# Side-chain chemistry in a minibinder for a Pedobacter DUF4468 protein

An exposed hydrophobic surface bordered by charges poses a double problem: a binder must shield nonpolar groups from water while leaving polar groups with suitable partners. The site considered here, on a DUF4468 domain-containing protein from Pedobacter, mixed phenylalanines, prolines and leucines with lysines and an arginine. None of the binders was made or assayed, so every structure and binding effect is a computed prediction.

Target sequence: MKALILLILSIYTIPVNRDLPATAELRSLYYQAASSKTAADELQKLLLMVDGNSRHLLICYKGASEMIQAKYVLSPFTKFRKFKKGKYFIESAIASEPENLEMRFLRYTIQTNLPSFLGYNNWITADKKMLLERIDNIHDKHLKQLVINYLMTSKYTTDKERNNIRK

Starting binder, 65 residues: DDDYSEEDYEDFFDILSGKDPEELREALRQIAEEFGWDIEQIKKSFPGVDLTAERASEILERAEQ

Folding the sequences together gives this model.
């Protein structure tokens, strides 16, 4: 009786994990996805249940996943539709949490790699500035290292900025 | 995915229509190189073939200015 009651209360009070992905898993797959269709497809699958009521970071990753999926489709219509959907999710998520550093980093990695004709390149300077200013305040060591590595190799980072990161 | 929207097609051509001829030539080069398709593939990829061909012809004419 007591053991069964404690088990029931324990189950009842523990948040049900509905197979929504952990951030570390999404992050790992995202940075493989540009060079691995398998990683891109796994990322998309993990985000399938993400919708407008999900955490904003998950919505942002869903948008980034759509951008990557556009790389692997052949149809011009499908590529452009995925771009529009990806942009919508990314911008919606960031508008809700404009100071979220991981989301601003995701947008930076997207905008610095998109073809310029799409016109989705207007946040590169601002997102870079925020990343450079806040890098020492990033508590997540995995994210911090990814941000450092990306800024050090990005063509949009000046030599002066690289020297400041090394300090 | 079979979801089609006339809005998607209009938005795509609106992006190209907003460019001056030099920018448009570069955009068409990027489309051919980065996306693996050209303006003729774009014409065939959208419903409403006559509307797509008209807009594509207008874009090509502007690109030759």
């Amino acid at each position: 009786m007591k053991a069964l009651i404690l088990l029931i209360l324990s189950i009842y009070t523990i948040p049900v994990n509905r197979d929504l992905p952990a951030t570390a898993e999404l992050r790992s797959l995202y940075y493989q996805a540009a060079s691995s269709k398998t990683a891109a497809d796994e990322l998309q699958k993990l985000l399938l249940m993400v919708d407008g009521n999900s955490r904003h970071l998950l919505i942002c990753y869903k948008g980034a996943s759509e951008m990557i999926q556009a790389k692997y489709v052949l149809s011009p219509f499908t590529k452009f539709r995925k771009f529009k959907k990806g942009k919508y999710f990314i911008e919606s998520a960031i508008a809700s949490e404009p100071e979220n550093l991981e989301m601003r980093f995701l947008r930076y990695t997207i905008q610095t790699n998109l073809p310029s004709f799409l016109g989705y390149n207007n946040w590169i300077t601002a997102d870079k500035k925020m990343l450079l200013e806040r890098i020492d305040n990033i508590h997540d060591k995995h994210l911090k290292q990814l941000v450092i590595n990306y800024l050090m190799t990005s063509k949009y980072t000046t030599d002066k900025e690289r020297n400041n990161i090394r300090k | 995915d079979d979801d089609y929207s006339e809005e998607d097609y209009e938005d795509f051509f609106d992006i190209l229509s907003g460019k001056d001829p030099e920018e448009l030539r570069e955009a068409l080069r990027q489309i051919a190189e980065e996306f693996g398709w050209d303006i003729e593939q774009i014409k065939k990829s959208f419903p409403g073939v006559d509307l797509t061909a008209e807009r594509a012809s207008e874009i090509l004419e502007r690109a030759e200015q």

The binder's first helix lay against target Phe80 and Lys84, and its second against target Phe117. Each trial introduced substitutions into the incumbent, the best binder up to that point.

## Trial 1: D8W and I15M

The D8W/I15M variant's predicted affinity was lower than that of the starting incumbent. In helix 1, binder Asp8 had formed a salt bridge with target Lys84, and binder Ile15 had rested on target Phe80. Tryptophan could not supply that charge, and methionine was more flexible than isoleucine. The variant could not be placed reliably on the target, leaving the cause unresolved.

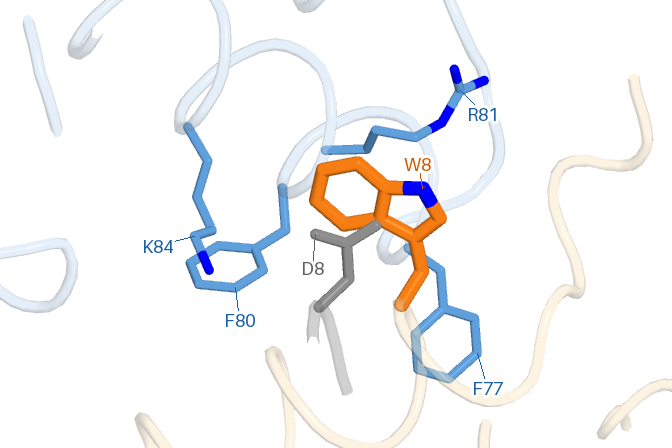
D8W near target Phe77, Phe80, Arg81 and Lys84, with the old side chain gray, the new one orange and target residues blue. The close-ups each come from a single predicted structure, whose polar contacts are dashed; only those that persist from model to model count as bonds in the text.

## Trial 2: I15F and F35M

With I15F and F35M, modelled affinity increased greatly, and the variant became the incumbent. Binder Ile15 had reached only target Phe80, whereas phenylalanine also met Phe117 and Leu118. In helix 2, binder Met35 kept the contact with target Lys79 but exchanged Phe117 for Pro76. Binder Asp2 gained contacts with target Val73 and Leu74, while Asp8 lost its salt bridge. A ring spanning separate hydrophobic patches plausibly helped, although neither substitution was isolated.

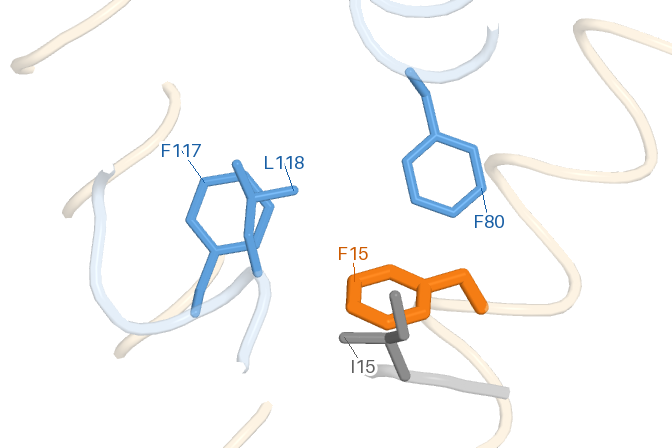
I15F with target Phe80, Phe117 and Leu118.

## Trial 3: F12Y, F13I and F15V

Within helix 1, the F12Y, F13I and F15V changes decreased predicted affinity. Binder Tyr12 retained target Pro76, Phe77 and Phe80 and added Phe117. However, binder Ile13 lost its predecessor's hold on target Phe77, and Val15 reached only Phe80. The smaller side chains probably left hydrophobic surface uncovered, and the return of binder Asp8's salt bridge did not compensate.

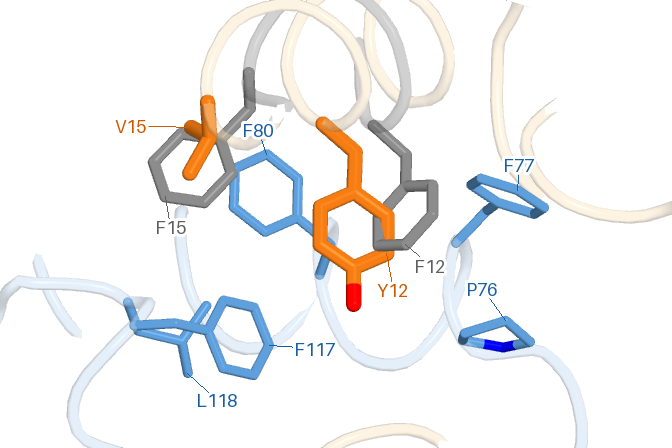
F12Y and F15V with target Pro76, Phe77, Phe80, Phe117 and Leu118.

## Trial 4: E10Q and S45T

The binder was changed by E10Q and S45T. What followed was a predicted enhancement of binding, and both were carried forward. Binder position 10 lacked a stable target contact before and after. In helix 3, threonine at position 45 touched target Phe77 where serine had not, perhaps through its extra methyl group. Binder Phe12 meanwhile traded target Pro76 for Phe117, and Phe13 left Phe77, so the contacts offered only a partial explanation.

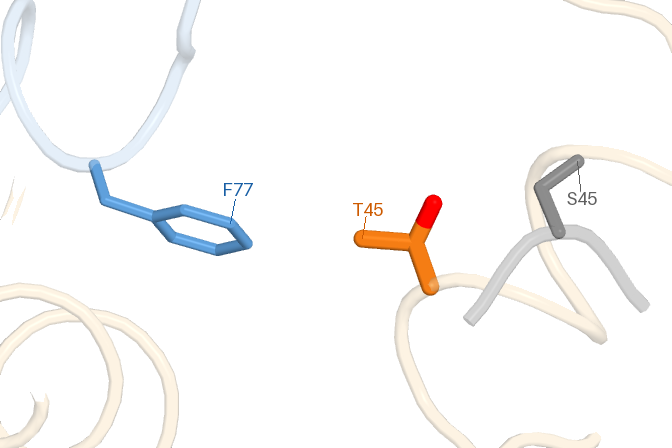
S45T near target Phe77, with the old binder superimposed on the new pose.

## Trial 5: F15L, K19R and F46Y

For the F15L/K19R/F46Y variant, binding was expected to be weaker than the incumbent's. Binder Leu15 kept target Phe80 and Phe117 but no longer reached Leu118. Binder Arg19, in a loop, preserved lysine's hydrogen bond to the target Phe117 backbone. Binder Tyr46 lost the contact that phenylalanine had made with target Phe77, as did neighboring Thr45. Reduced nonpolar packing was a likely cause.

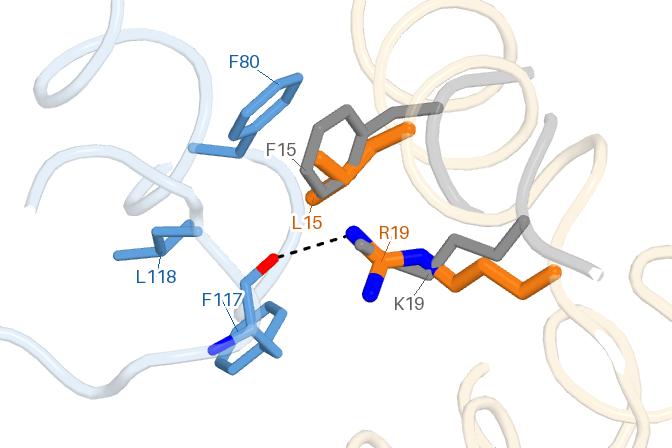
F15L and K19R with target Phe80, Phe117 and Leu118.

## Trial 6: D2N and R62K

The D2N/R62K variant's computed affinity was about the same as that of the incumbent, which was retained. Binder Asp2 had lain along target Val73, Leu74 and Ser75, hydrogen bonding to the backbone of the latter two; asparagine only grazed Ser75. Binder position 62, in helix 4, made no lasting contact in either form. The terminal hydrogen bonds apparently contributed little, perhaps because water competed for them.

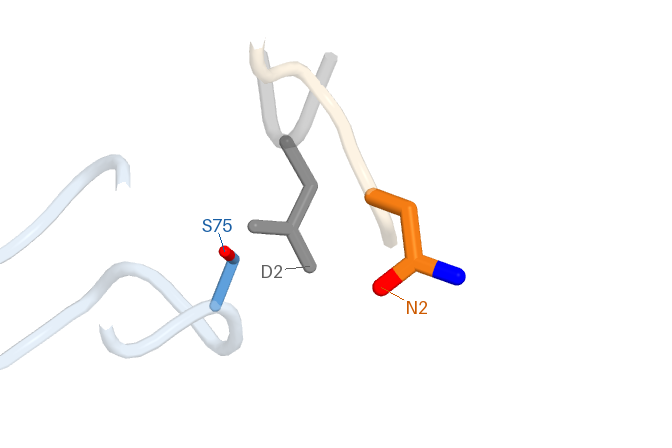
D2N near target Ser75, with the old binder superimposed on the new pose.

## Trial 7: A27G and Q30S

With A27G and Q30S, predicted affinity decreased sharply. In helix 2, binder Ala27 and Gln30 had both pressed against target Phe117, and Gln30 had hydrogen bonded to Ser116 and to the backbone of both target residues. Glycine and serine scarcely brushed Phe117. Serine was presumably too short for those bonds, while glycine removed a methyl group and may have loosened the helix.

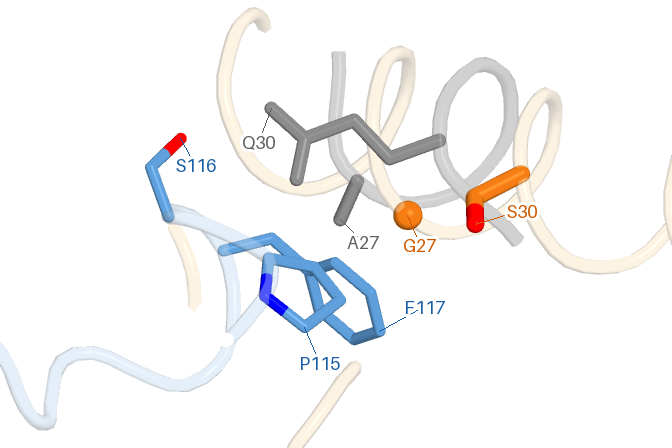
A27G and Q30S with target Pro115, Ser116 and Phe117.

## Trial 8: Y9M and I31R

Within the binder, the Y9M and I31R changes greatly decreased modelled affinity. Binder Tyr9 had contacted target Phe77, and binder Ile31 had contacted target Phe117. No dependable pose emerged for the variant. Burying arginine's charge beside Phe117 would plausibly have been costly, but this remained an inference.

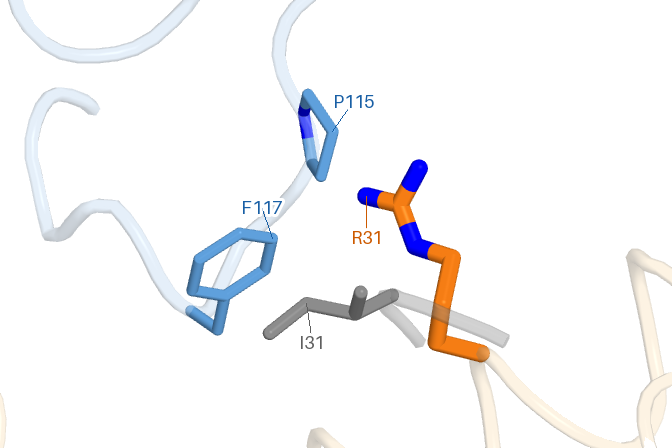
I31R near target Pro115 and Phe117, with the variant superimposed on the earlier pose.

## Trial 9: D3L, Y4H and D11P

The binder received D3L, Y4H and D11P, and a severe impairment of binding was predicted. Binder Asp3 had made backbone hydrogen bonds with target Thr78 and Arg81, and Tyr4 had covered Ser75 and Phe77. Binder Asp11 had touched target Phe80 and paired with Lys84. The variant's placement was uncertain. Proline, lacking an amide hydrogen, may have disrupted helix 1 besides removing a salt bridge.

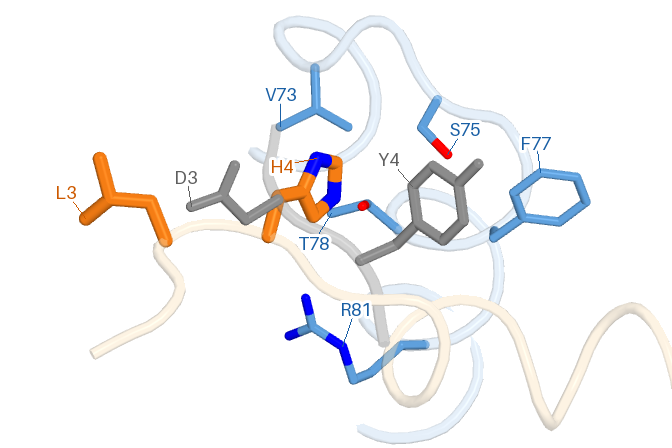
D3L and Y4H near target Val73, Ser75, Phe77, Thr78 and Arg81, with the variant superimposed on the earlier pose.

## Trial 10: Y9V, E34Y and M35W

For the Y9V/E34Y/M35W variant, binding was expected to be stronger, and it replaced the incumbent. Binder Val9 maintained the contact with target Phe77. Binder Tyr34 settled against target Pro115, which glutamate had only skimmed. Binder Met35 had by then been touching only target Pro76, whereas tryptophan spanned Pro76, Lys79, Phe117 and Leu118. Aromatic faces suit proline rings and lysine's aliphatic stem, which could explain the gain. Binder Thr45 lost its contact with target Phe77.

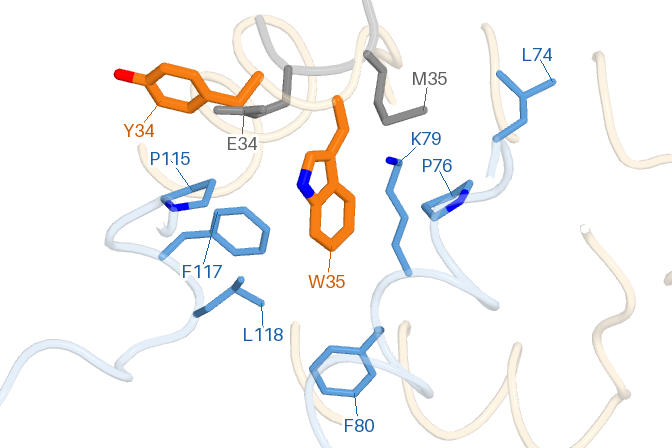
M35W and E34Y with target Leu74, Pro76, Lys79, Phe80, Pro115, Phe117 and Leu118.

## Trial 11: D2R and K19L

The D2R/K19L variant's predicted affinity was roughly unchanged, so the incumbent stayed. Binder Arg2 gave up aspartate's contacts with target Val73, Leu74, Ser75 and Thr78. Binder Leu19 lost the hydrogen bond to the target Phe117 backbone. As in trial 6, polar contacts from binder loops appeared dispensable.

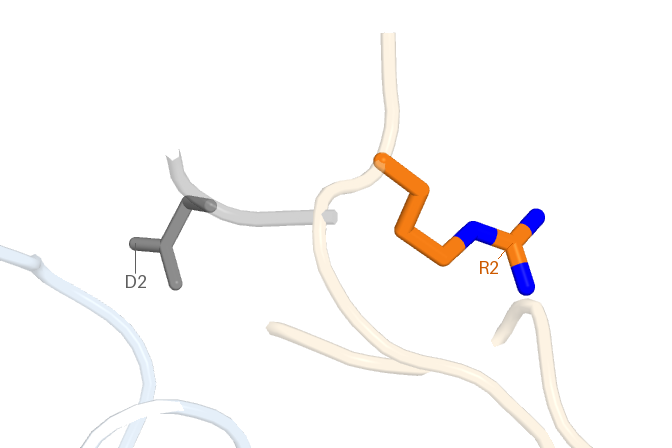
D2R, with the old binder superimposed on the new pose and no target residue near enough to draw.

## Trial 12: W35M and S57I

With W35M and S57I, computed affinity decreased. Binder Met35 kept target Lys79 but surrendered Pro76, Phe117 and Leu118. In helix 4, binder Ile57 just reached target Phe77, where serine had made no stable contact. Losing the broad indole ring was the likelier cause.

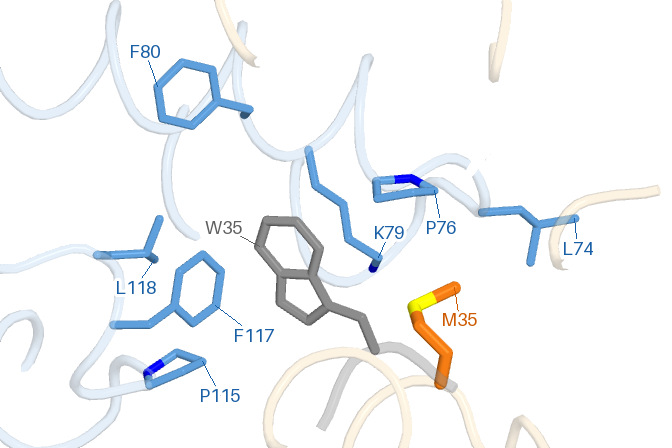
W35M with target Leu74, Pro76, Lys79, Phe80, Pro115, Phe117 and Leu118.

## Trial 13: V9Y and Y34V

Within the binder, the V9Y and Y34V changes lowered predicted affinity. Binder position 9 still touched target Phe77, and position 34 still touched Pro115, so the contacts did not readily explain the result. Valine may have covered proline less fully, or tyrosine may have fitted position 9 less well.

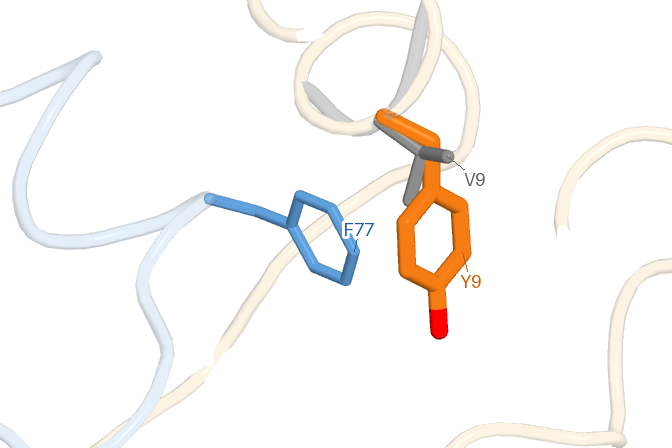
V9Y beside target Phe77.

## Trial 14: D3N and A27R

The binder was changed by D3N and A27R, and modelled binding was greatly impaired. Binder Asn3 kept the backbone hydrogen bond with target Arg81, and Arg27 still met Phe117. Elsewhere, binder Gln30 lost its bond to the target Ser116 backbone, and Asp11 left Phe80. These modest differences hardly explained so large an effect. Crowding by arginine was one possibility, and weaker attraction to the basic site was another.

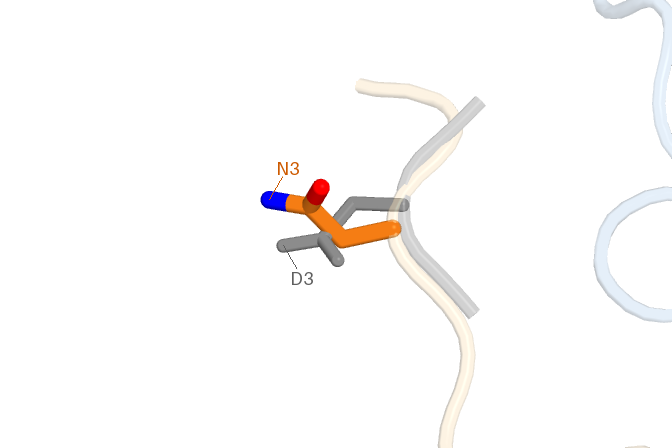
D3N, with no target residue near enough to draw.

## Trial 15: D2N, D3N and I31K

For the D2N/D3N/I31K variant, binding was expected to be far weaker than the incumbent's. Binder Asn2 retained only target Val73, while Asn3 kept its bond with Arg81. Binder Lys31 lost isoleucine's contact with target Phe117, and binder Ile42 slipped off Pro76. Because D2N had been tolerated earlier, suspicion fell on the other substitutions. The result echoed I31R, but D3N had also accompanied a large predicted loss.

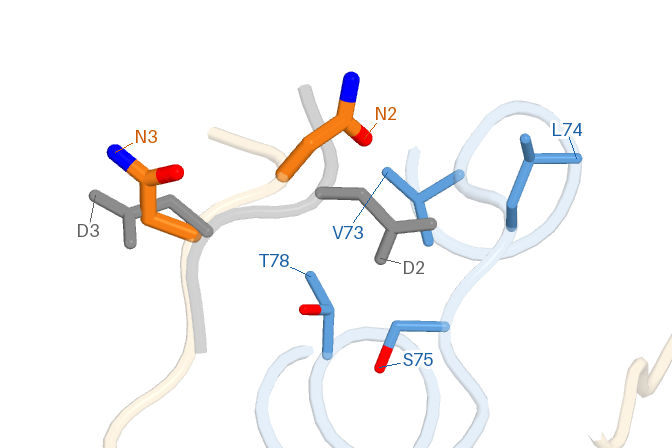
D2N and D3N with target Val73, Leu74, Ser75 and Thr78.

## Trial 16: K19M and W35M

The K19M/W35M variant's predicted affinity was lower than the incumbent's. Binder Met19 lost lysine's hydrogen bond and only brushed target Phe117. Binder Met35 held target Pro76 and Lys79 but missed Phe117 and Leu118. Since K19L had been tolerated, this result and trial 12 together implicated the loss of tryptophan.

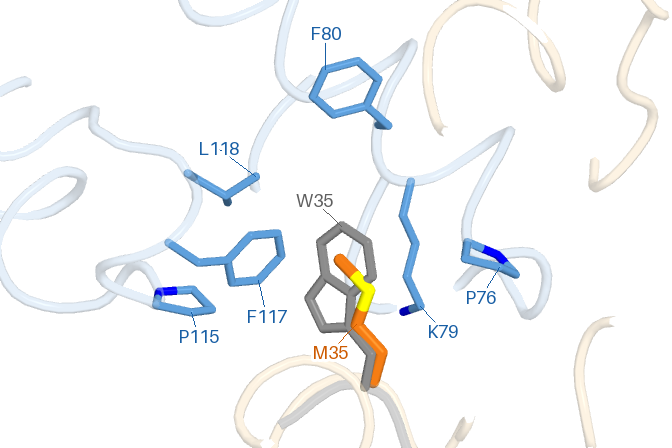
W35M with target Pro76, Lys79, Phe80, Pro115, Phe117 and Leu118.

## What the target wanted from a binder

The best design came from trial 10 and differed from the start by Y9V, E10Q, I15F, E34Y, F35W and S45T. Its interface was modelled with confidence, and its predicted binding was far stronger than the starting design's.

Final binder: DDDYSEEDVQDFFDFLSGKDPEELREALRQIAEYWGWDIEQIKKTFPGVDLTAERASEILERAEQ

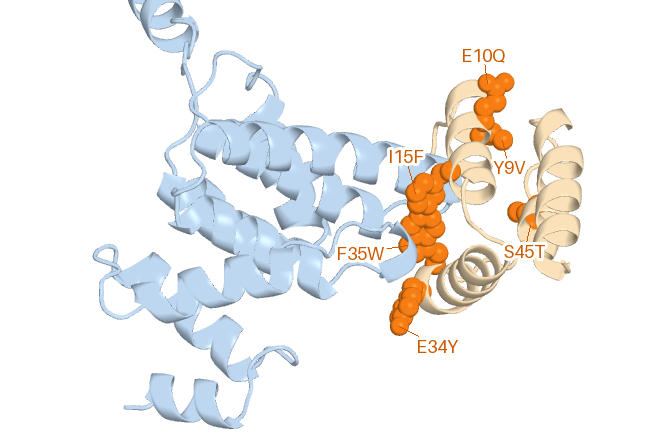
The final complex, with the target pale blue, the binder pale orange and side chains differing from the start shown as orange spheres.

The predictions favored large aromatic side chains that joined the target's hydrophobic patches. Binder Phe15 linked target Phe80 to Phe117 and Leu118, and binder Trp35 linked Pro76 and Lys79 to the same pair. Binder Tyr34 covered target Pro115, while Tyr4, Val9, Phe12, Phe13, Trp37, Ile42 and Phe46 enclosed the region around target Pro76 and Phe77.

Beside target Phe117, the favored arrangement was a small alanine at binder position 27, a long hydrogen-bonding glutamine at 30 and a nonpolar isoleucine at 31. Binder Asp3, Asp8 and Asp11 complemented target Arg81 and Lys84, whereas binder positions 2, 19 and 62 appeared tolerant.

The predictions argued against smaller side chains at 15 or 35, glycine or arginine at 27, serine at 30, positive charge at 31, replacement of Asp3 and proline within helix 1. Because substitutions always came in groups, each of these preferences remained an inference.